Mutational analysis of a minibinder against an integron gene cassette protein

The target was an integron gene cassette protein from Pseudomonadota.

Target sequence: MANMQAKVELVTRIRNVLREGGLVEMVVWRLPQPVPPSPHAFKYRLAYVVDGERVVGFDNERGKGDHKHVGALECPYQFVDVDRLIDDFQIEVETWNNAH

Starting binder sequence: SVRIEDLSEEEKIEYLSEFIEEAREIYGELGYEEKVAILKEALEALKRGDRKRRRELAERLKGFVDDKLAYMFENHPEGVLQ

The predicted pose of the binder on its target:
Amino acid sequence: MANMQAKVELVTRIRNVLREGGLVEMVVWRLPQPVPPSPHAFKYRLAYVVDGERVVGFDNERGKGDHKHVGALECPYQFVDVDRLIDDFQIEVETWNNAH
Amino acid sequence: SVRIEDLSEEEKIEYLSEFIEEAREIYGELGYEEKVAILKEALEALKRGDRKRRRELAERLKGFVDDKLAYMFENHPEGVLQ
């Protein structure tokens, strides 16, 4: 019996300075029900900002569905679960840092 | 990383404000107008430091925000963000 009753729950709220000029922000909420057209009950905004510019982003806000922003590209993202979301984001952040 | 418990009182007010606003947006997207109205009033009570109103609203919030947020809202902080 799943009990997702009428509560918005904060799953993750992190704000870390990762290196000089680089800030990681992660916010993940569990919703009491999916917000259509989303098929899952999470709302999230994960961002890596370097010198005031977002260089990596994962979010599903503004009715756009699950998507990511990596460099100049914005493309669909396949959401699996929160752990995978965080791992995928961290990989992209590491990739950006290794290349820059 | 910074845990909620390690925040200054001013930082806790900002943290609460952000969470209340996010919850308001989520419930608005879900179409729960009564909850949206309560969350708007909670945000205003927090901003003006209205402890009596915050205590009244906290009981309402326990039904639709997580208990830690409702507890923080009821018990922190007395300062006013203005």

All structures and binding outcomes described here were predicted by computation rather than measured.

1. The first round introduced S1M, F19Y, Y27I and F64M into the binder. On the target, S1 had grazed N16, F19 had rested against L10, R13 and W29, Y27 had hydrogen-bonded to the A6 and V8 backbone, and F64 had paired backbones with V8. The variant's predicted association was on par with that of the starting design, which was retained. Binder M1 packed against target N16, but Y19 lost target R13 and I27 lacked the tyrosine's hydrogen bonds, so gains and losses may have cancelled.

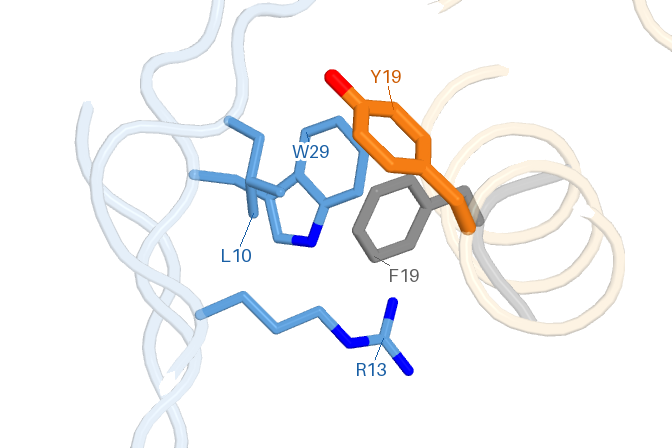
F19Y beside target L10, R13 and W29, with the old side chain gray, the new one orange and target residues blue. These views use one predicted model apiece and draw its polar contacts as dashes; the description keeps to bonds found in a majority of the models.

2. K35E reversed a charge in the binder's second helix, at a position without steady target contact. The computed binding call was a gain, and the mutation was carried forward. E35 also made no steady contact, although binder Y27, V65 and Q82 gained contacts with target P32, V8 and R15, respectively, while others were lost. The effect was presumably indirect.

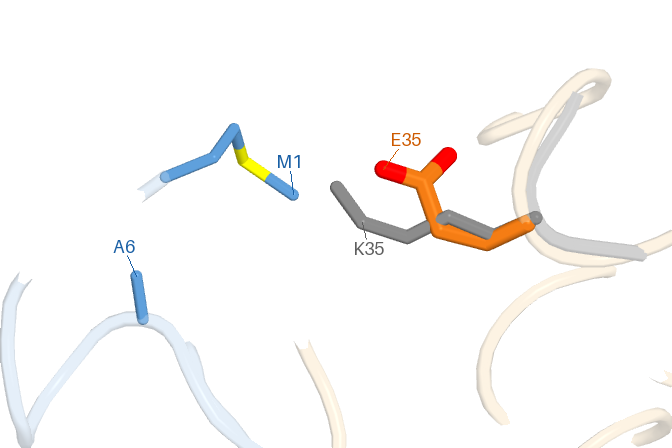
K35E with target M1 and A6.

3. F19V, K62E and F64M came next. F19 had touched target L10, R13 and W29, while K62 and F64 had made backbone hydrogen bonds to target K7 and V8. The modelled interaction gained strength over the best design so far, and all three were kept. Each replacement preserved those contacts, binder E22 added a salt bridge to target R13, and D66 regained a bond to the target L10 backbone. The smaller valine may have let R13 approach E22, but no mutation could be credited alone.

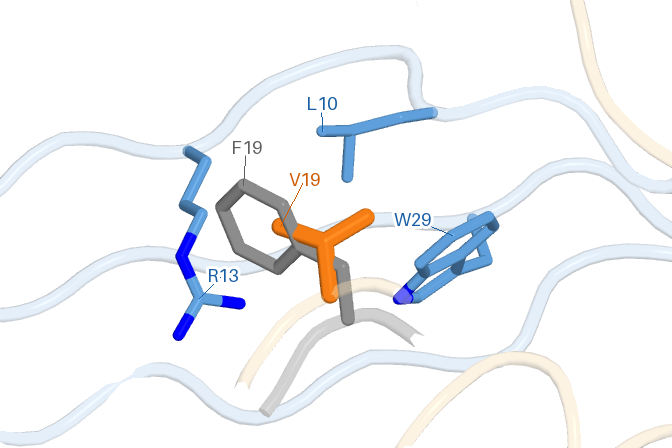
F19V with target L10, R13 and W29.

4. This round combined E18R, E22K, Y27R and V65L. Both glutamates had formed salt bridges with target R13, and E22 also engaged target R45 and W29; Y27 had contacted target V8, which V65 only brushed. Against the best design so far, the predicted outcome was a large loss. No reliable pose emerged, plausibly because positive side chains now faced the target's arginines.

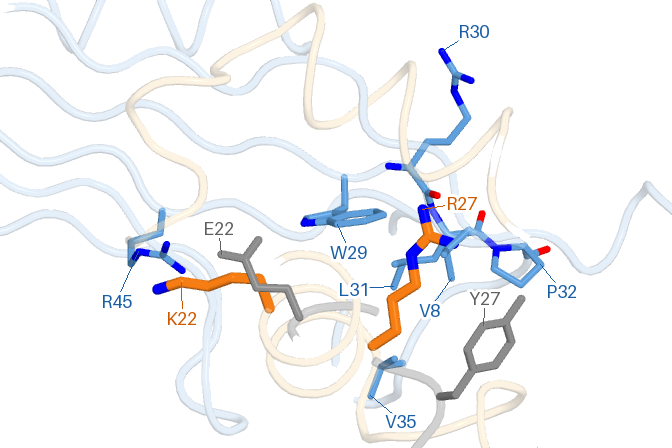
E22K and Y27R overlaid on the earlier pose, near target V8, W29 and R45.

5. D66V replaced a loop aspartate that had touched target E9 and bonded to the backbone of V8 and L10. With this mutation, the binder was expected to bind worse. V66 kept the V8 and E9 contacts but lost the L10 bond, suggesting that a side chain able to accept a hydrogen bond was useful here.

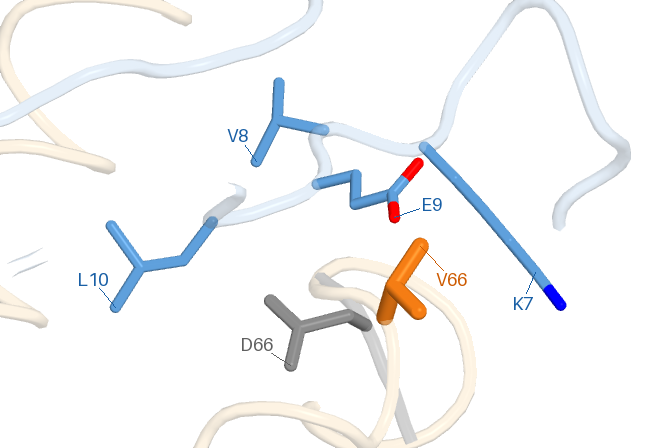
D66V with target K7, V8, E9 and L10.

6. V19F and M64F restored two original residues, alongside E62V and V65D. V19 had touched target L10, R13 and W29, and the other three had lain along target K7 and V8. After these mutations, predicted affinity was far lower. The binder shifted, with its L61 and G63 pairing with the target V8 backbone in place of residue 64, and V62 meeting target W29. This slipped register may have compromised the fit.

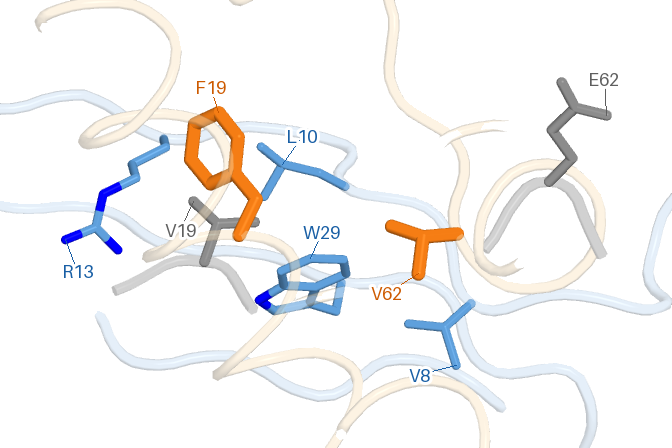
V19F and E62V with target V8, L10, R13 and W29.

7. L30N, M64V and D66H altered a leucine that had nestled against target P32, Q33 and V35, and both residues paired with the target V8 backbone. The computed association was strongly disfavored relative to the best design so far. The binder could not be placed with confidence; poorer nonpolar packing or disturbed backbone pairing could have been responsible.

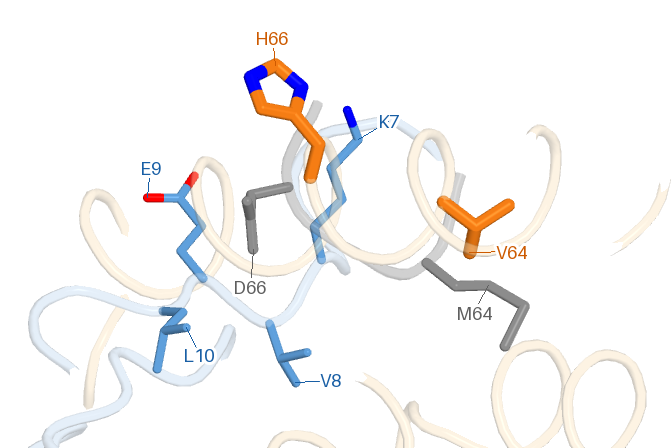
D66H and M64V overlaid on the earlier pose, beside target K7 to L10.

8. E18Q, Y32A, L39G and V65D were made together. E18 had bridged to target R13, Y32 had hydrogen-bonded to target Q33, V65 had skimmed target K7 and V8, and L39 had no lasting contact. The predicted binding call was a large loss, with no dependable structure. Besides the removal of polar contacts, glycine may have destabilized the second helix.

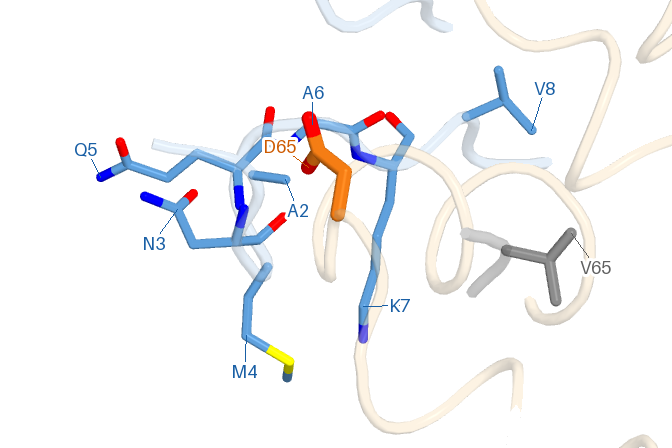
V65D overlaid on the earlier pose, near target A2 to V8.

9. Y32D alone replaced the loop tyrosine bonded to target Q33. The modelled interaction lost much of its strength, and the pose became uncertain. Aspartate was probably too short to reproduce that bond, and it put a charge in place of an aromatic ring.

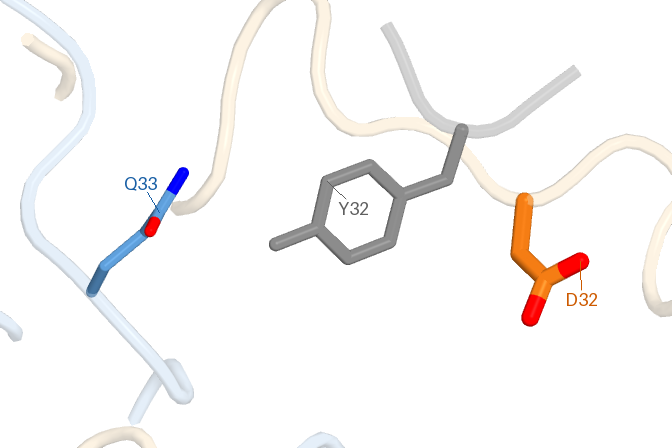
Y32D overlaid on the earlier pose, with target Q33.

10. S17A, M64F and V65D changed a serine without steady contact, a backbone partner of target V8, and its lightly touching neighbor. Compared with the best design so far, the computed outcome was a loss. F64 left the target, and binder Y32 lost its bond to target Q33. Since F64 had paired with V8 in the starting design, its new context, perhaps the adjacent aspartate, seemed a likelier cause than phenylalanine itself.

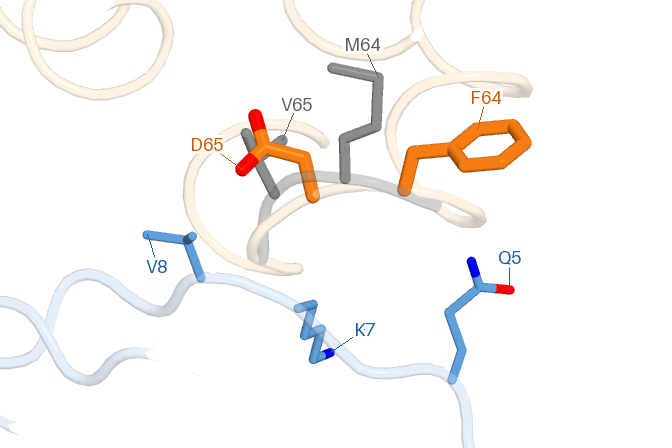
V65D and M64F with target Q5, K7 and V8.

11. E22M, A23M, M64D and D66R followed. E22 had engaged target R13, W29 and R45, A23 had scarcely reached target V8 and W29, and M64 and D66 had paired with V8. With these changes, the binder was expected to bind far worse. No trustworthy pose was found, leaving lost salt bridges, crowding and a disrupted loop as possible causes.

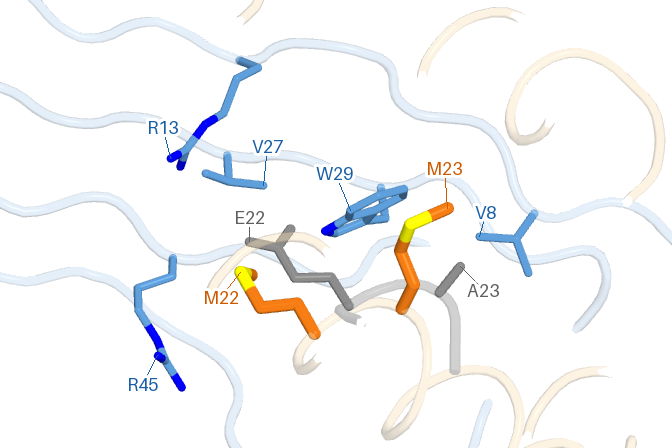
E22M and A23M with target V8, R13, V27, W29 and R45.

12. This round introduced L16F, E18W, A23V and M72F. E18 had bridged to target R13 and A23 had grazed target V8 and W29, whereas L16 and M72 lacked steady contacts. Afterwards, predicted affinity was higher, and all four were carried forward. W18 spread across target L10, R13, V27 and W29, taking over from binder V19, and V23 packed against target V8 and W29. Fuller coverage of this largely nonpolar surface probably outweighed the lost salt bridge, although F16 and F72 may have helped indirectly.

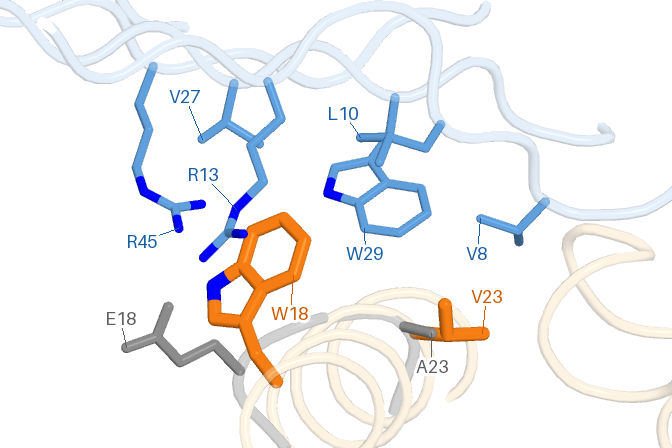
E18W and A23V with target V8, L10, R13, V27 and W29.

13. E22Q, Y27L and G63Y were applied to this new design. E22 had engaged target W29 and R45, Y27 had rested on target V8, and G63 had lain near target Q5 to K7. The predicted association was strongly disfavored, and no pose was well defined. Glutamine could not form the salt bridge, and tyrosine may not have fitted where glycine had been.

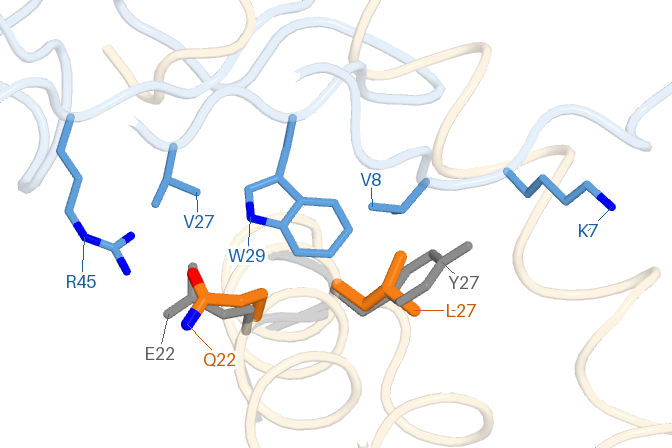
E22Q and Y27L overlaid on the earlier pose, near target V8, W29 and R45.

14. Y32I again changed only the partner of target Q33. The computed binding call was a large loss, without a reliable pose. As neither a charged nor an aliphatic residue had substituted for tyrosine, its ring and hydroxyl reach appeared to matter.

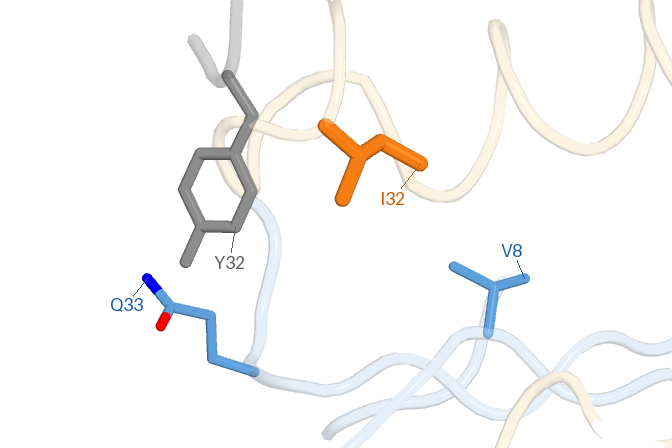
Y32I overlaid on the earlier pose, with target V8 and Q33.

15. Y15L, L30A, M64S and V65A shortened four side chains. Y15 had leaned on target R13 and L30 on target P32, Q33 and V35, while M64 and, marginally, V65 had met target V8. The modelled interaction weakened greatly against the best design so far. Placement was uncertain, perhaps because too much nonpolar surface had been removed.

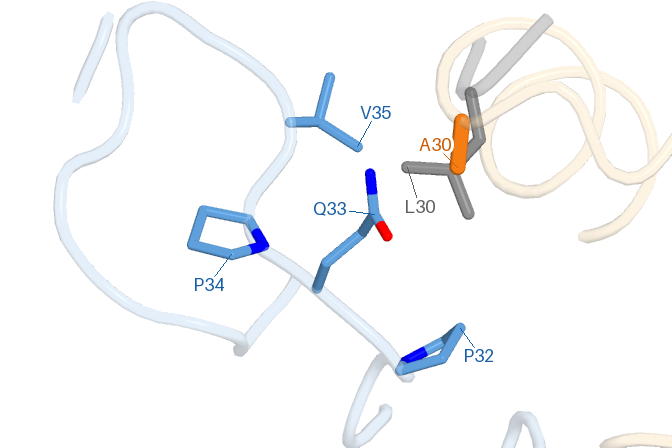
L30A overlaid on the earlier pose, beside target P32 to V35.

16. W18Q, E22V and G63R replaced the tryptophan covering target L10, R13, V27 and W29, the glutamate paired with target R45, and the glycine near target K7. The predicted outcome was a large loss. No credible pose remained, consistent with removing both aromatic packing and a salt bridge.

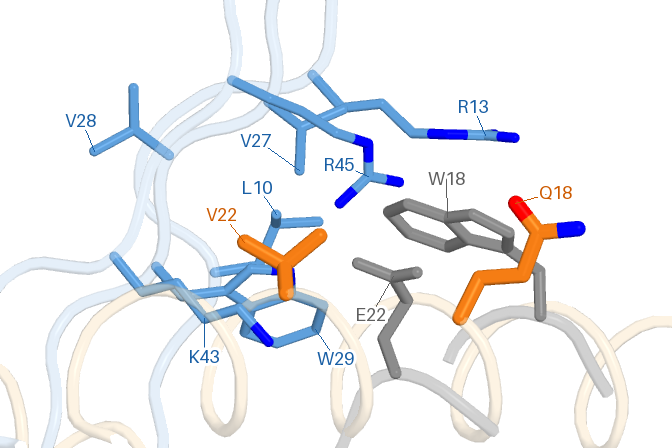
W18Q and E22V overlaid on the earlier pose, near target L10, R13, V27, W29 and R45.

17. E25G, Y32F and D67S altered the polar partners of target K43, Q33 and K7, respectively. So modified, the binder was expected to bind far worse, and its position was unresolved. The missing tyrosine hydroxyl may have contributed, but its effect could not be separated from the loss of salt bridges or the glycine in the first helix.

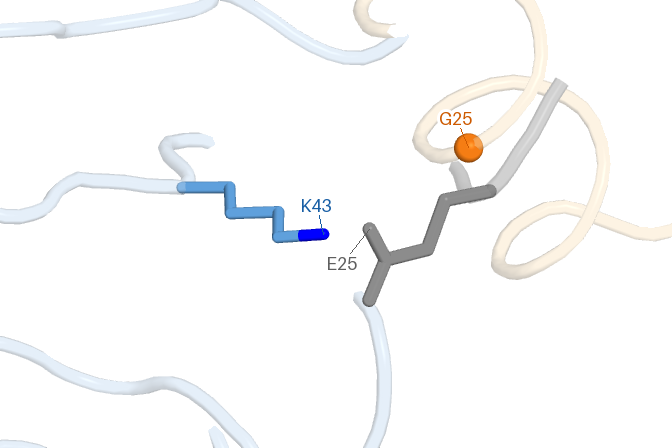
E25G overlaid on the earlier pose, with target K43.

18. K52E reversed a charge in the third helix, where lysine had made no steady target contact. After this mutation, computed affinity was about the same, and it was not kept. E52 also stayed clear of the target, suggesting that extra negative charge was not sufficient in itself.

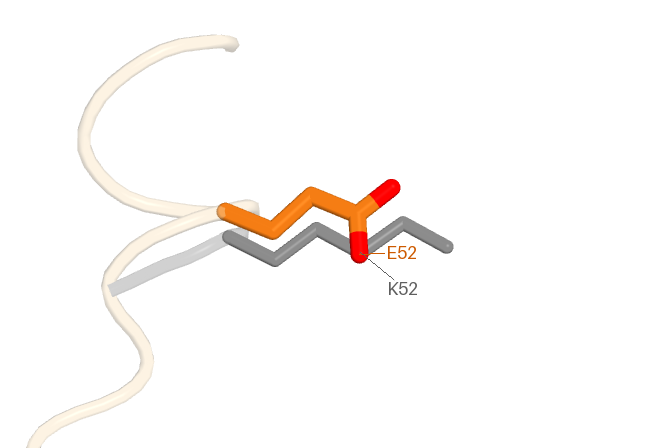
K52E, with no target residue near enough to be drawn.

19. Y15R, E22D, E29D and L30I all lay in the first helix. Y15 had touched target R13, E22 target W29 and R45, E29 target V35 and K43, and L30 target P32, Q33 and V35. The predicted association was strongly disfavored relative to the best design so far. D22 preserved its contacts, but D29 lost the K43 salt bridge, I30 lost V35, and R15 hardly reached R13. Shorter reach, altered branching and repulsion between arginines may each have contributed.

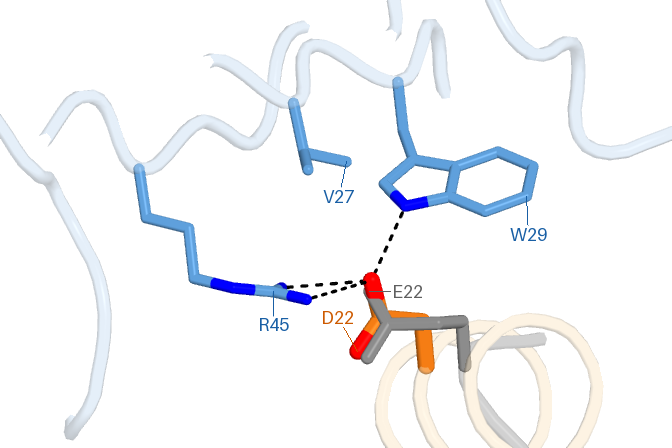
E22D with target V27, W29 and R45.

The best design overall came from round 12 and carried L16F, E18W, F19V, A23V, K35E, K62E, F64M and M72F. It was predicted to bind far better than the starting design, with a confidently modelled interface.

Final binder sequence: SVRIEDLSEEEKIEYFSWVIEEVREIYGELGYEEEVAILKEALEALKRGDRKRRRELAERLEGMVDDKLAYFFENHPEGVLQ

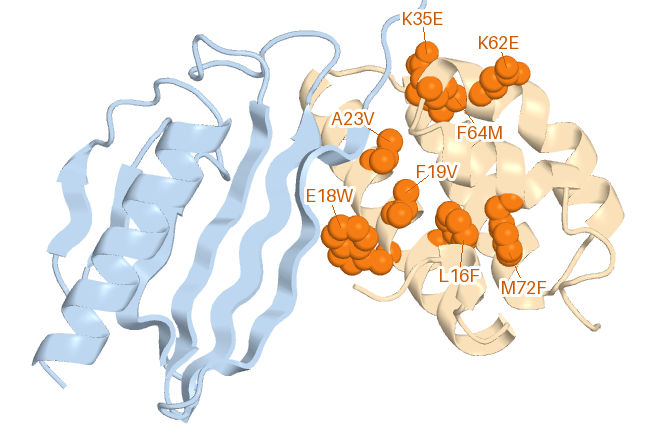
The final complex, with the target pale blue, the binder pale orange and side chains differing from the start as orange spheres.

The predictions favored a first helix that covered target V8, L10, V27 and W29 with aromatic and aliphatic side chains, here W18, V23, I26 and Y27. Around this core they favored glutamates, with binder E22 facing target R45, and E25 and E29 facing target K43. The target loop from P32 to V35 was best served by binder L30 and Y32, the tyrosine having the clearest support from single mutations. Binder M64 and D66 paired with the target V8 backbone, with aspartate preferred over valine at 66, while D67 bridged to target K7. The predictions argued against replacing Y32 and, on the weaker evidence of combined mutations, against positive charges opposite the target's arginines, aspartate at binder positions 64 or 65, and trimming the side chains that packed against the target.